Scientist: The surface our binder covers is a patch of helices and loops on methylated-DNA--[protein]-cysteine S-methyltransferase, a DNA repair protein from Bacteroidales. The binder has 77 residues and three helices.

The target sequence is: MARMIYTQIYSSPCGKLLLGSFEDKLCLCYWLDHSQGIVSSLERSLQAKMVMGSNEVLEQAMLELNEFFSGVRTEFNTPLLLHGTNFQISVWTALLDIPLGQVATYACLAHWIGNPKAVRAIGSANKVNKIQIFLPCHRIIGSNQSLTGYAGGIEAKSWLLEWERQLADKMSHDIYL

The starting binder is: MRPLPFEYEEIIFLRERLERASPRVRRRFLEVRSRARRAQFAAMQAVGEEDGPAMARIYRAYLRYLLRRLEELEAEE

Folding the sequences together gives this model.
């Protein structure tokens, strides 16, 4: 029996996102216009096919994105399926430890995971993050620059970072840090 | 199976433990992590990237703290 990845398209303020769920977890949130390679890769690795449809996980993910983009949510609770090597999973998991409204460099993350020589490998892992926004790879920047290389392009990354800065400022007025 | 190199073993272990936790434990844990994450990030910023070993020690202490808190939350259940 063929296994299914159920998909929906979500229109965000900074671009359209393709959402996908597999076995009651979100496995895909990716910029629609750049998604063909990621779609093919995910279908192969999960041995499943994508089909338009809805379920509780996709409904939760879309509700949480609505709340995030309306300014009332800063943490995501949608269950995530991380599919990759142990190194990739460790990088994606560590992204969650960069607070909303903050950024970190690839070198910083390399020190965190105990492999300071792995800066290029972390960059590669960051580029293949299949669950954008929920795993906040947009919060990683290069030393001295560089917003290039983000899956949604420089404009989407800049938009997300500025939005998160605004949310963080709102939180500072409402709660002690 | 041989253990993974230490650099990401604790990250994966904590993630896997959290995935198996009850919804109530997971919800409470996320609140604990939210507060601890801000504190550890501030400490890391104060140290700076030029002291990578200190940065790594702060992060590992944070992960070990989170694991202990998860275990305590599970025991309260």
């Amino acid at each position: 029996m063929a296994r299914m990845i159920y998909t929906q398209i979500y229109s965000s303020p900074c671009g359209k996102l393709l959402l996908g769920s597999f076995e009651d977890k979100l496995c895909l949130c990716y910029w629609l216009d750049h998604s063909q390679g990621i779609v093919s890769s995910l279908e192969r690795s999960l041995q499943a096919k994508m089909v338009m449809g809805s379920n509780e996980v996709l409904e939760q993910a879309m509700l949480e994105l609505n709340e995030f983009f309306s300014g009332v949510r800063t943490e995501f609770n949608t269950p995530l399926l991380l599919h990759g090597t142990n190194f990739q999973i460790s990088v994606w998991t560590a992204l969650l430890d960069i607070p909303l409204g903050q950024v970190a460099t690839y070198a910083c993350l390399a020190h965190w995971i105990g492999n300071p020589k792995a800066v290029r490998a972390i960059g590669s892992a960051n580029k293949v993050n299949k669950i954008q926004i929920f795993l906040p790879c947009h919060r990683i920047i290069g030393s001295n620059q560089s917003l290039t290389g983000y899956a949604g392009g420089i404009e989407a990354k800049s938009w997300l970072l500025e939005w998160e800065r605004q949310l963080a400022d709102k939180m500072s007025h409402d709660i002690y840090l | 199976m041989r253990p993974l190199p230490f650099e990401y073993e604790e990250i994966i272990f904590l993630r896997e433990r959290l995935e198996r936790a009850s919804p109530r434990v997971r919800r409470r844990f996320l609140e604990v992590r939210s507060r601890a994450r801000r504190a550890q990030f501030a400490a890391m910023q104060a140290v700076g990237e030029e002291d990578g070993p200190a940065m790594a020690r702060i992060y590992r202490a944070y992960l070990r703290y989170l694991l202990r808190r998860l275990e305590e939350l599970e025991a309260e259940e």

Colleague: All structures and effects on binding here are computed, presumably reasonable guesses rather than measurements. Each step is made from the baseline, the best design so far, and compared with it.

Scientist: How is the thermodynamic favourability of binding affected by the binder replacements E7I, E19Q and R37F?

Colleague: It is predicted to fall sharply. E19 in helix 1 and R37 in helix 2 lose their salt bridges to target K25 and E75, respectively. The pose shifts, with I7 and F37 both against target W112. Losing the charge pairs may be costly, but no replacement is isolated.

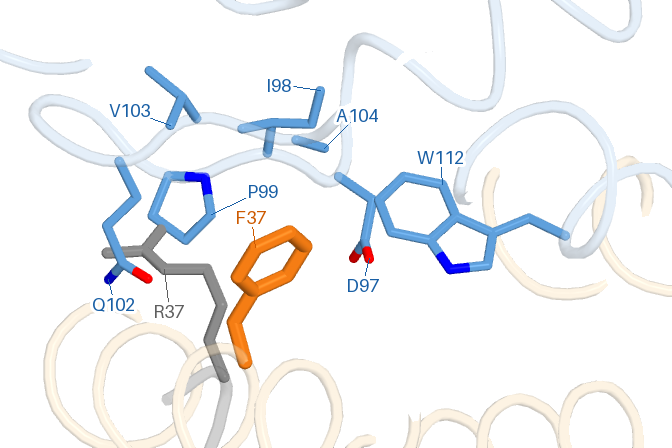
R37F near target P99 and W112, with the old binder laid onto the new pose, the old side chain gray, the new orange and target residues blue. Dashes in these pictures mark polar contacts in a single prediction; the text goes by what most predictions agree on, which may be fewer bonds.

Scientist: Explain what E7N does to binding.

Colleague: It leaves predicted binding about unchanged. This loop residue trades contact with target G114 for hydrogen bonds to the backbone of W112 and I113, without evident benefit. The baseline stays.

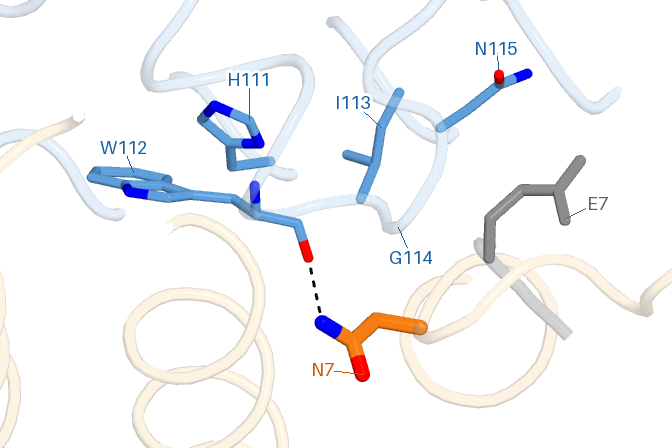
E7N beside target W112, I113 and G114.

Scientist: Following I12P, R60D and Y62F, how does the binder compare with the baseline?

Colleague: It is expected to bind far worse. In helix 3, F62 lacks the hydroxyl that bonded to target D97, while position 60 has no steady contact either way. P12 exchanges target N86 and S90 for I89, and proline may distort helix 1.

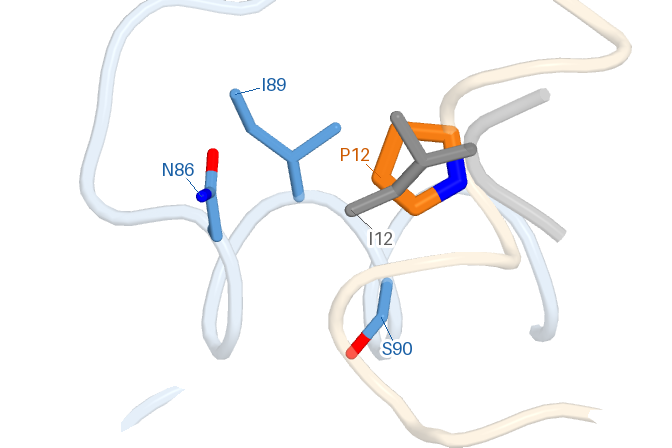
I12P with target N86, I89 and S90.

Scientist: How does Y8I affect the favourability of binding?

Colleague: It is essentially unaffected in the prediction. In helix 1, isoleucine keeps target F87 and S90 and swaps N86 for I113, suggesting the ring is dispensable. The replacement is not kept.

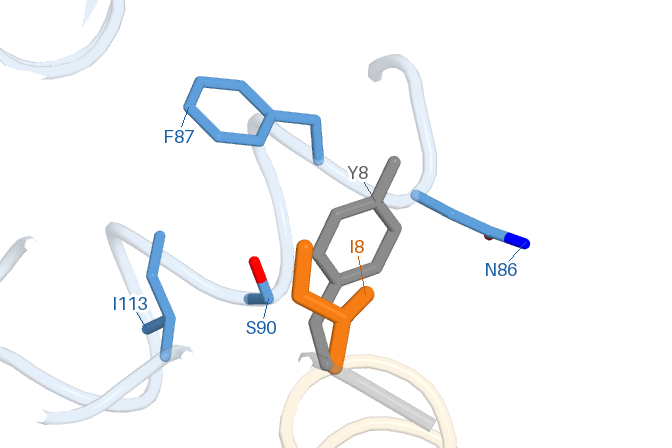
Y8I among target N86, F87, S90 and I113.

Scientist: What does E7H do to binding?

Colleague: It leaves modelled binding much the same, so the baseline stands. Contact with target G114 gives way to a hydrogen bond with I113, made between backbones and requiring no particular side chain.

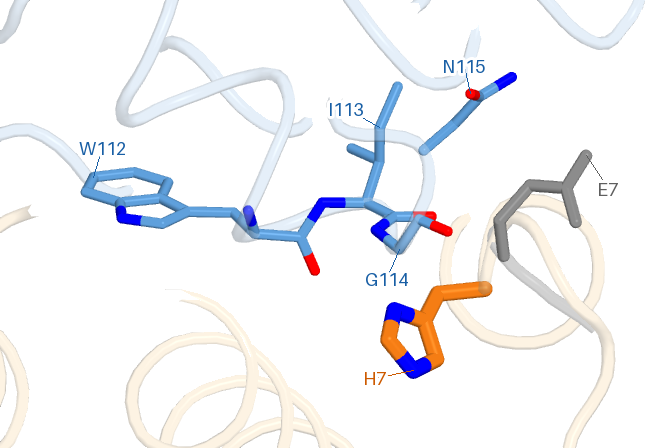
E7H near target I113 and G114.

Scientist: After F41E, how does the binder compare?

Colleague: It is predicted to bind far worse. F41, in helix 2, rests against target I98, P99, Q102 and W112, whereas the variant cannot be reliably placed. This largely nonpolar patch probably accommodates a charge poorly.

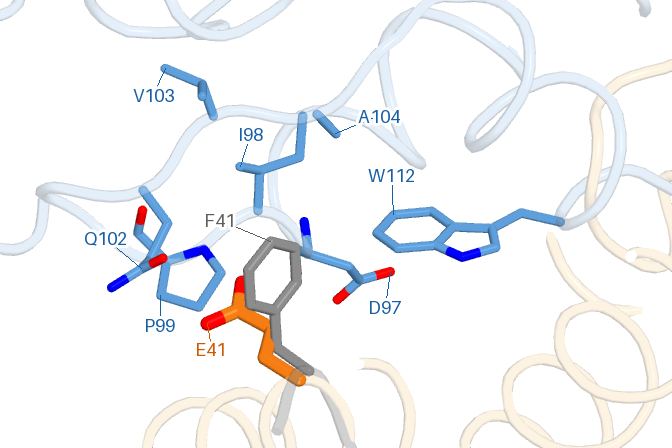
F41E laid onto the earlier pose, by target I98, P99, Q102 and W112.

Scientist: How does favourability respond to E7H, I12K and F41Y?

Colleague: Computed favourability goes down. H7 and Y41 hydrogen-bond to the target backbone, but Y41 loses target I98, and K12 leaves S90 and only grazes N86. Since E7H alone is neutral, suspicion falls on the others, perhaps the lysine replacing a hydrophobic side chain.

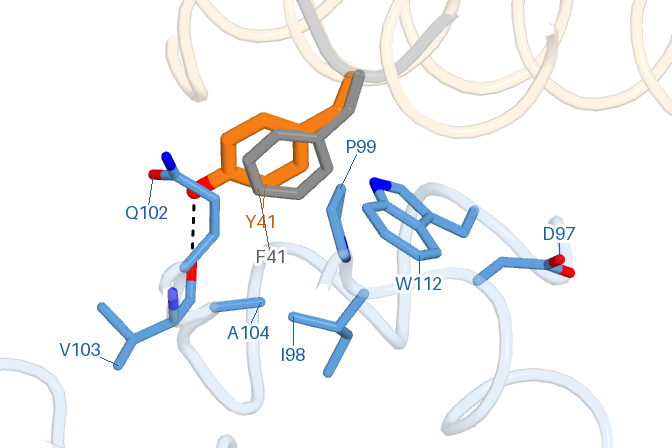
F41Y with target P99, Q102, V103 and W112.

Scientist: Explain what I11L, R33F and E49K do.

Colleague: They greatly impair predicted binding. L11 in helix 1 loses target I113, and loop residue 49 loses its hydrogen bond to target T105. F33 in helix 2 settles against target L96, apparently without compensating.

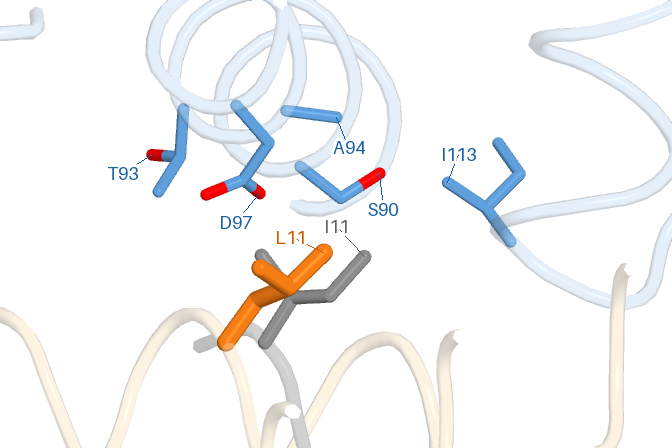
I11L near target S90, T93 and I113.

Scientist: Following M44S, how does the binder compare with the baseline?

Colleague: It is predicted to bind better and becomes the baseline. Methionine in helix 2 lies against target W112; serine hydrogen-bonds to it instead. A small hydroxyl plausibly suits the tryptophan's ring NH. Binder I12 also gains target I89.

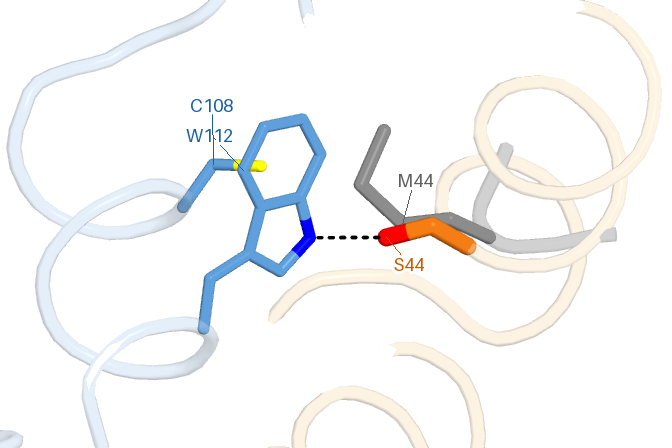
M44S beside target C108 and W112.

Scientist: How is favourability affected by Y8A, E16R and F41W?

Colleague: It is expected to stay about level, so none is kept. A8 retains only glancing contacts, R16 in helix 1 gains a hydrogen bond to target N86, and W41 spreads onto target V103 and A104 while bonding to Q102. Gains and losses may cancel.

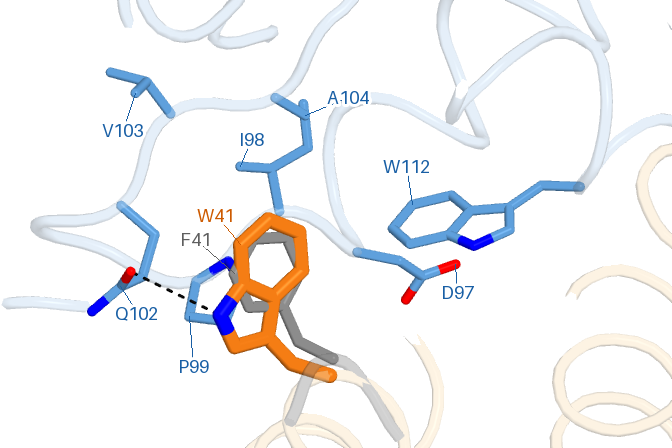
F41W with target Q102, V103, A104 and W112.

Scientist: What do E19F, R37Q and Y59P do to binding?

Colleague: They severely impair modelled binding, and no dependable pose emerges. E19 only brushes the target in this baseline, but R37 pairs with target E75, and Y59 hydrogen-bonds to target D97. Removing those groups could explain it, as could proline disrupting helix 3.

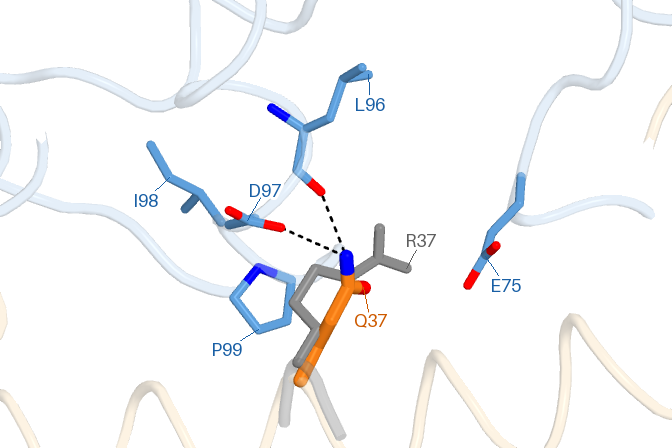
R37Q near target E75, L96 and D97.

Scientist: With I12M, R26S and F41T, how does the binder compare?

Colleague: Its predicted binding is far weaker. M12 keeps target I89 and S90, and position 26 in helix 2 has no steady contact before or after. T41 bonds to the backbone of target D97 but gives up I98, Q102 and W112, making the missing ring a likely cause.

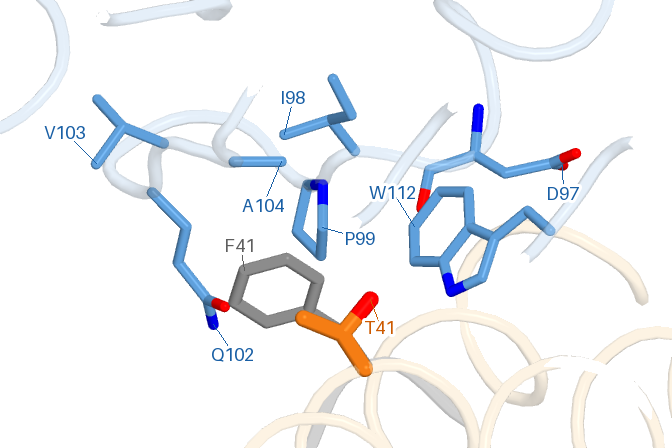
F41T with target D97, P99 and W112.

Scientist: What happens to favourability with E19G, R37D and Y59L?

Colleague: It drops steeply in the prediction. The binder adopts a different pose, with D37 and L59 at target I154 and G19 making no steady contact. Aspartate may be repelled by target E75 at the original site, and leucine cannot reproduce tyrosine's hydrogen bond to D97.

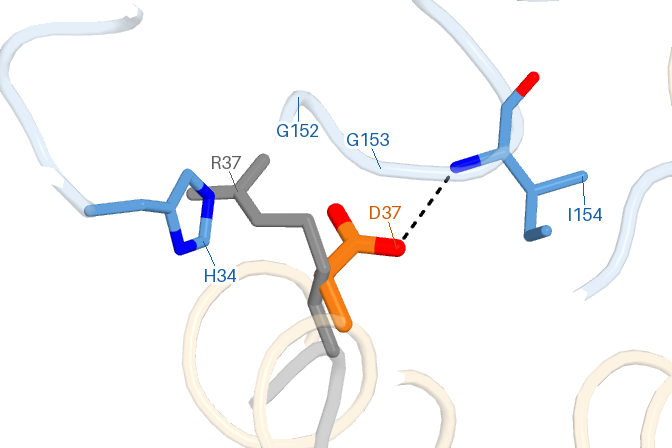
R37D near target G153 and I154, with the old binder laid onto the new pose.

Scientist: Explain what I12L, L30V and R37K do.

Colleague: They enhance predicted binding, and all enter the baseline. L12 adds target N86 to I89 and S90, while position 30 in helix 2 goes from skimming target N77 to resting on E75. K37 preserves the salt bridge to target E75 and the bond to L96's backbone, despite nearing the target's positive R139. The credit cannot be divided among them.

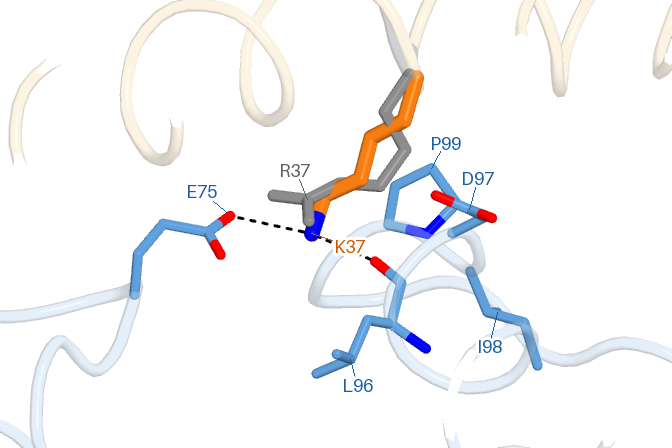
R37K with target E75, L96, D97 and P99.

Scientist: Following Q40D, F41Y and Q45M, how does the binder compare?

Colleague: It is expected to bind comparably, so the baseline holds. Along helix 2, Y41 gains hydrogen bonds to target Q102 and V103's backbone but loses W112, which D40 scarcely reaches. These changes may offset each other. Position 45 stays in faint contact with target C108.

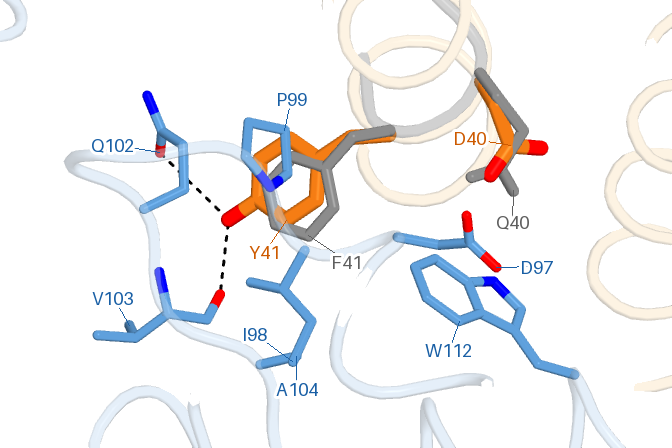
F41Y and Q40D near target Q102, V103 and W112.

Scientist: How is favourability affected by I11V, L12I and K37E?

Colleague: It is computed to fall greatly, leaving no trustworthy pose. The replacements at 11 and 12, which face the target helix around S90, are conservative. K37E reverses the charge beside target E75 and D97, so repulsion is the likeliest explanation, though it is not isolated.

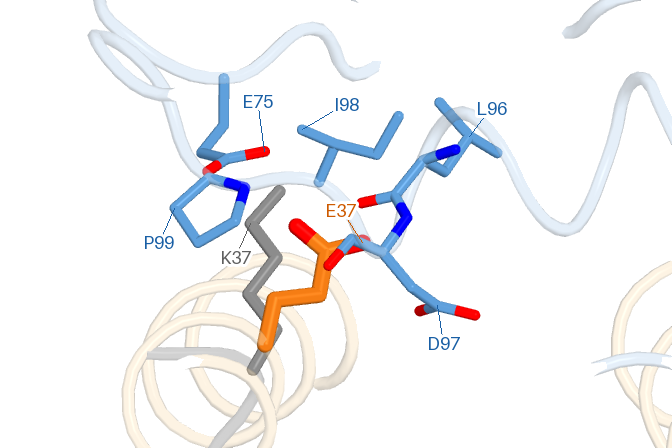
K37E laid onto the earlier pose, by target E75 and D97.

Scientist: Which design is best overall?

Colleague: The one carrying I12L, L30V, R37K and M44S. It is predicted to bind better than the start, with a confidently modelled interface.

Its sequence is: MRPLPFEYEEILFLRERLERASPRVRRRFVEVRSRAKRAQFAASQAVGEEDGPAMARIYRAYLRYLLRRLEELEAEE

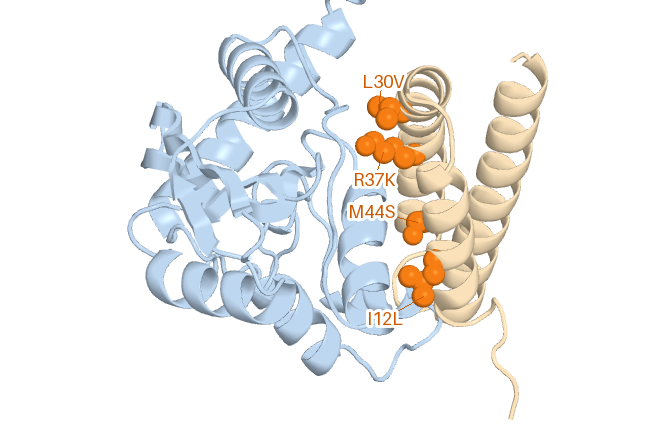
The final complex, with the target pale blue, the binder pale orange and side chains that differ from the start as orange spheres.

Scientist: What does this target want from a binder?

Colleague: The predictions favour a positive side chain at binder position 37 facing target E75, an aromatic ring at 41 over target P99, Q102 and W112, and a small hydrogen-bonding serine at 44 beside W112. The best design also sets hydrophobic I11 and L12 against the target helix around S90, with hydrogen bonds from Y59 and Y62 to target D97 and from E49 to target T105. Binder positions 7 and 8 tolerate some variety.

The predictions argue against glutamate at 41. Less certainly, because those replacements come in groups, they also argue against threonine there, neutral or acidic residues at 37, and proline within the helices. Extra hydrogen bonds alone do not ensure better predicted binding.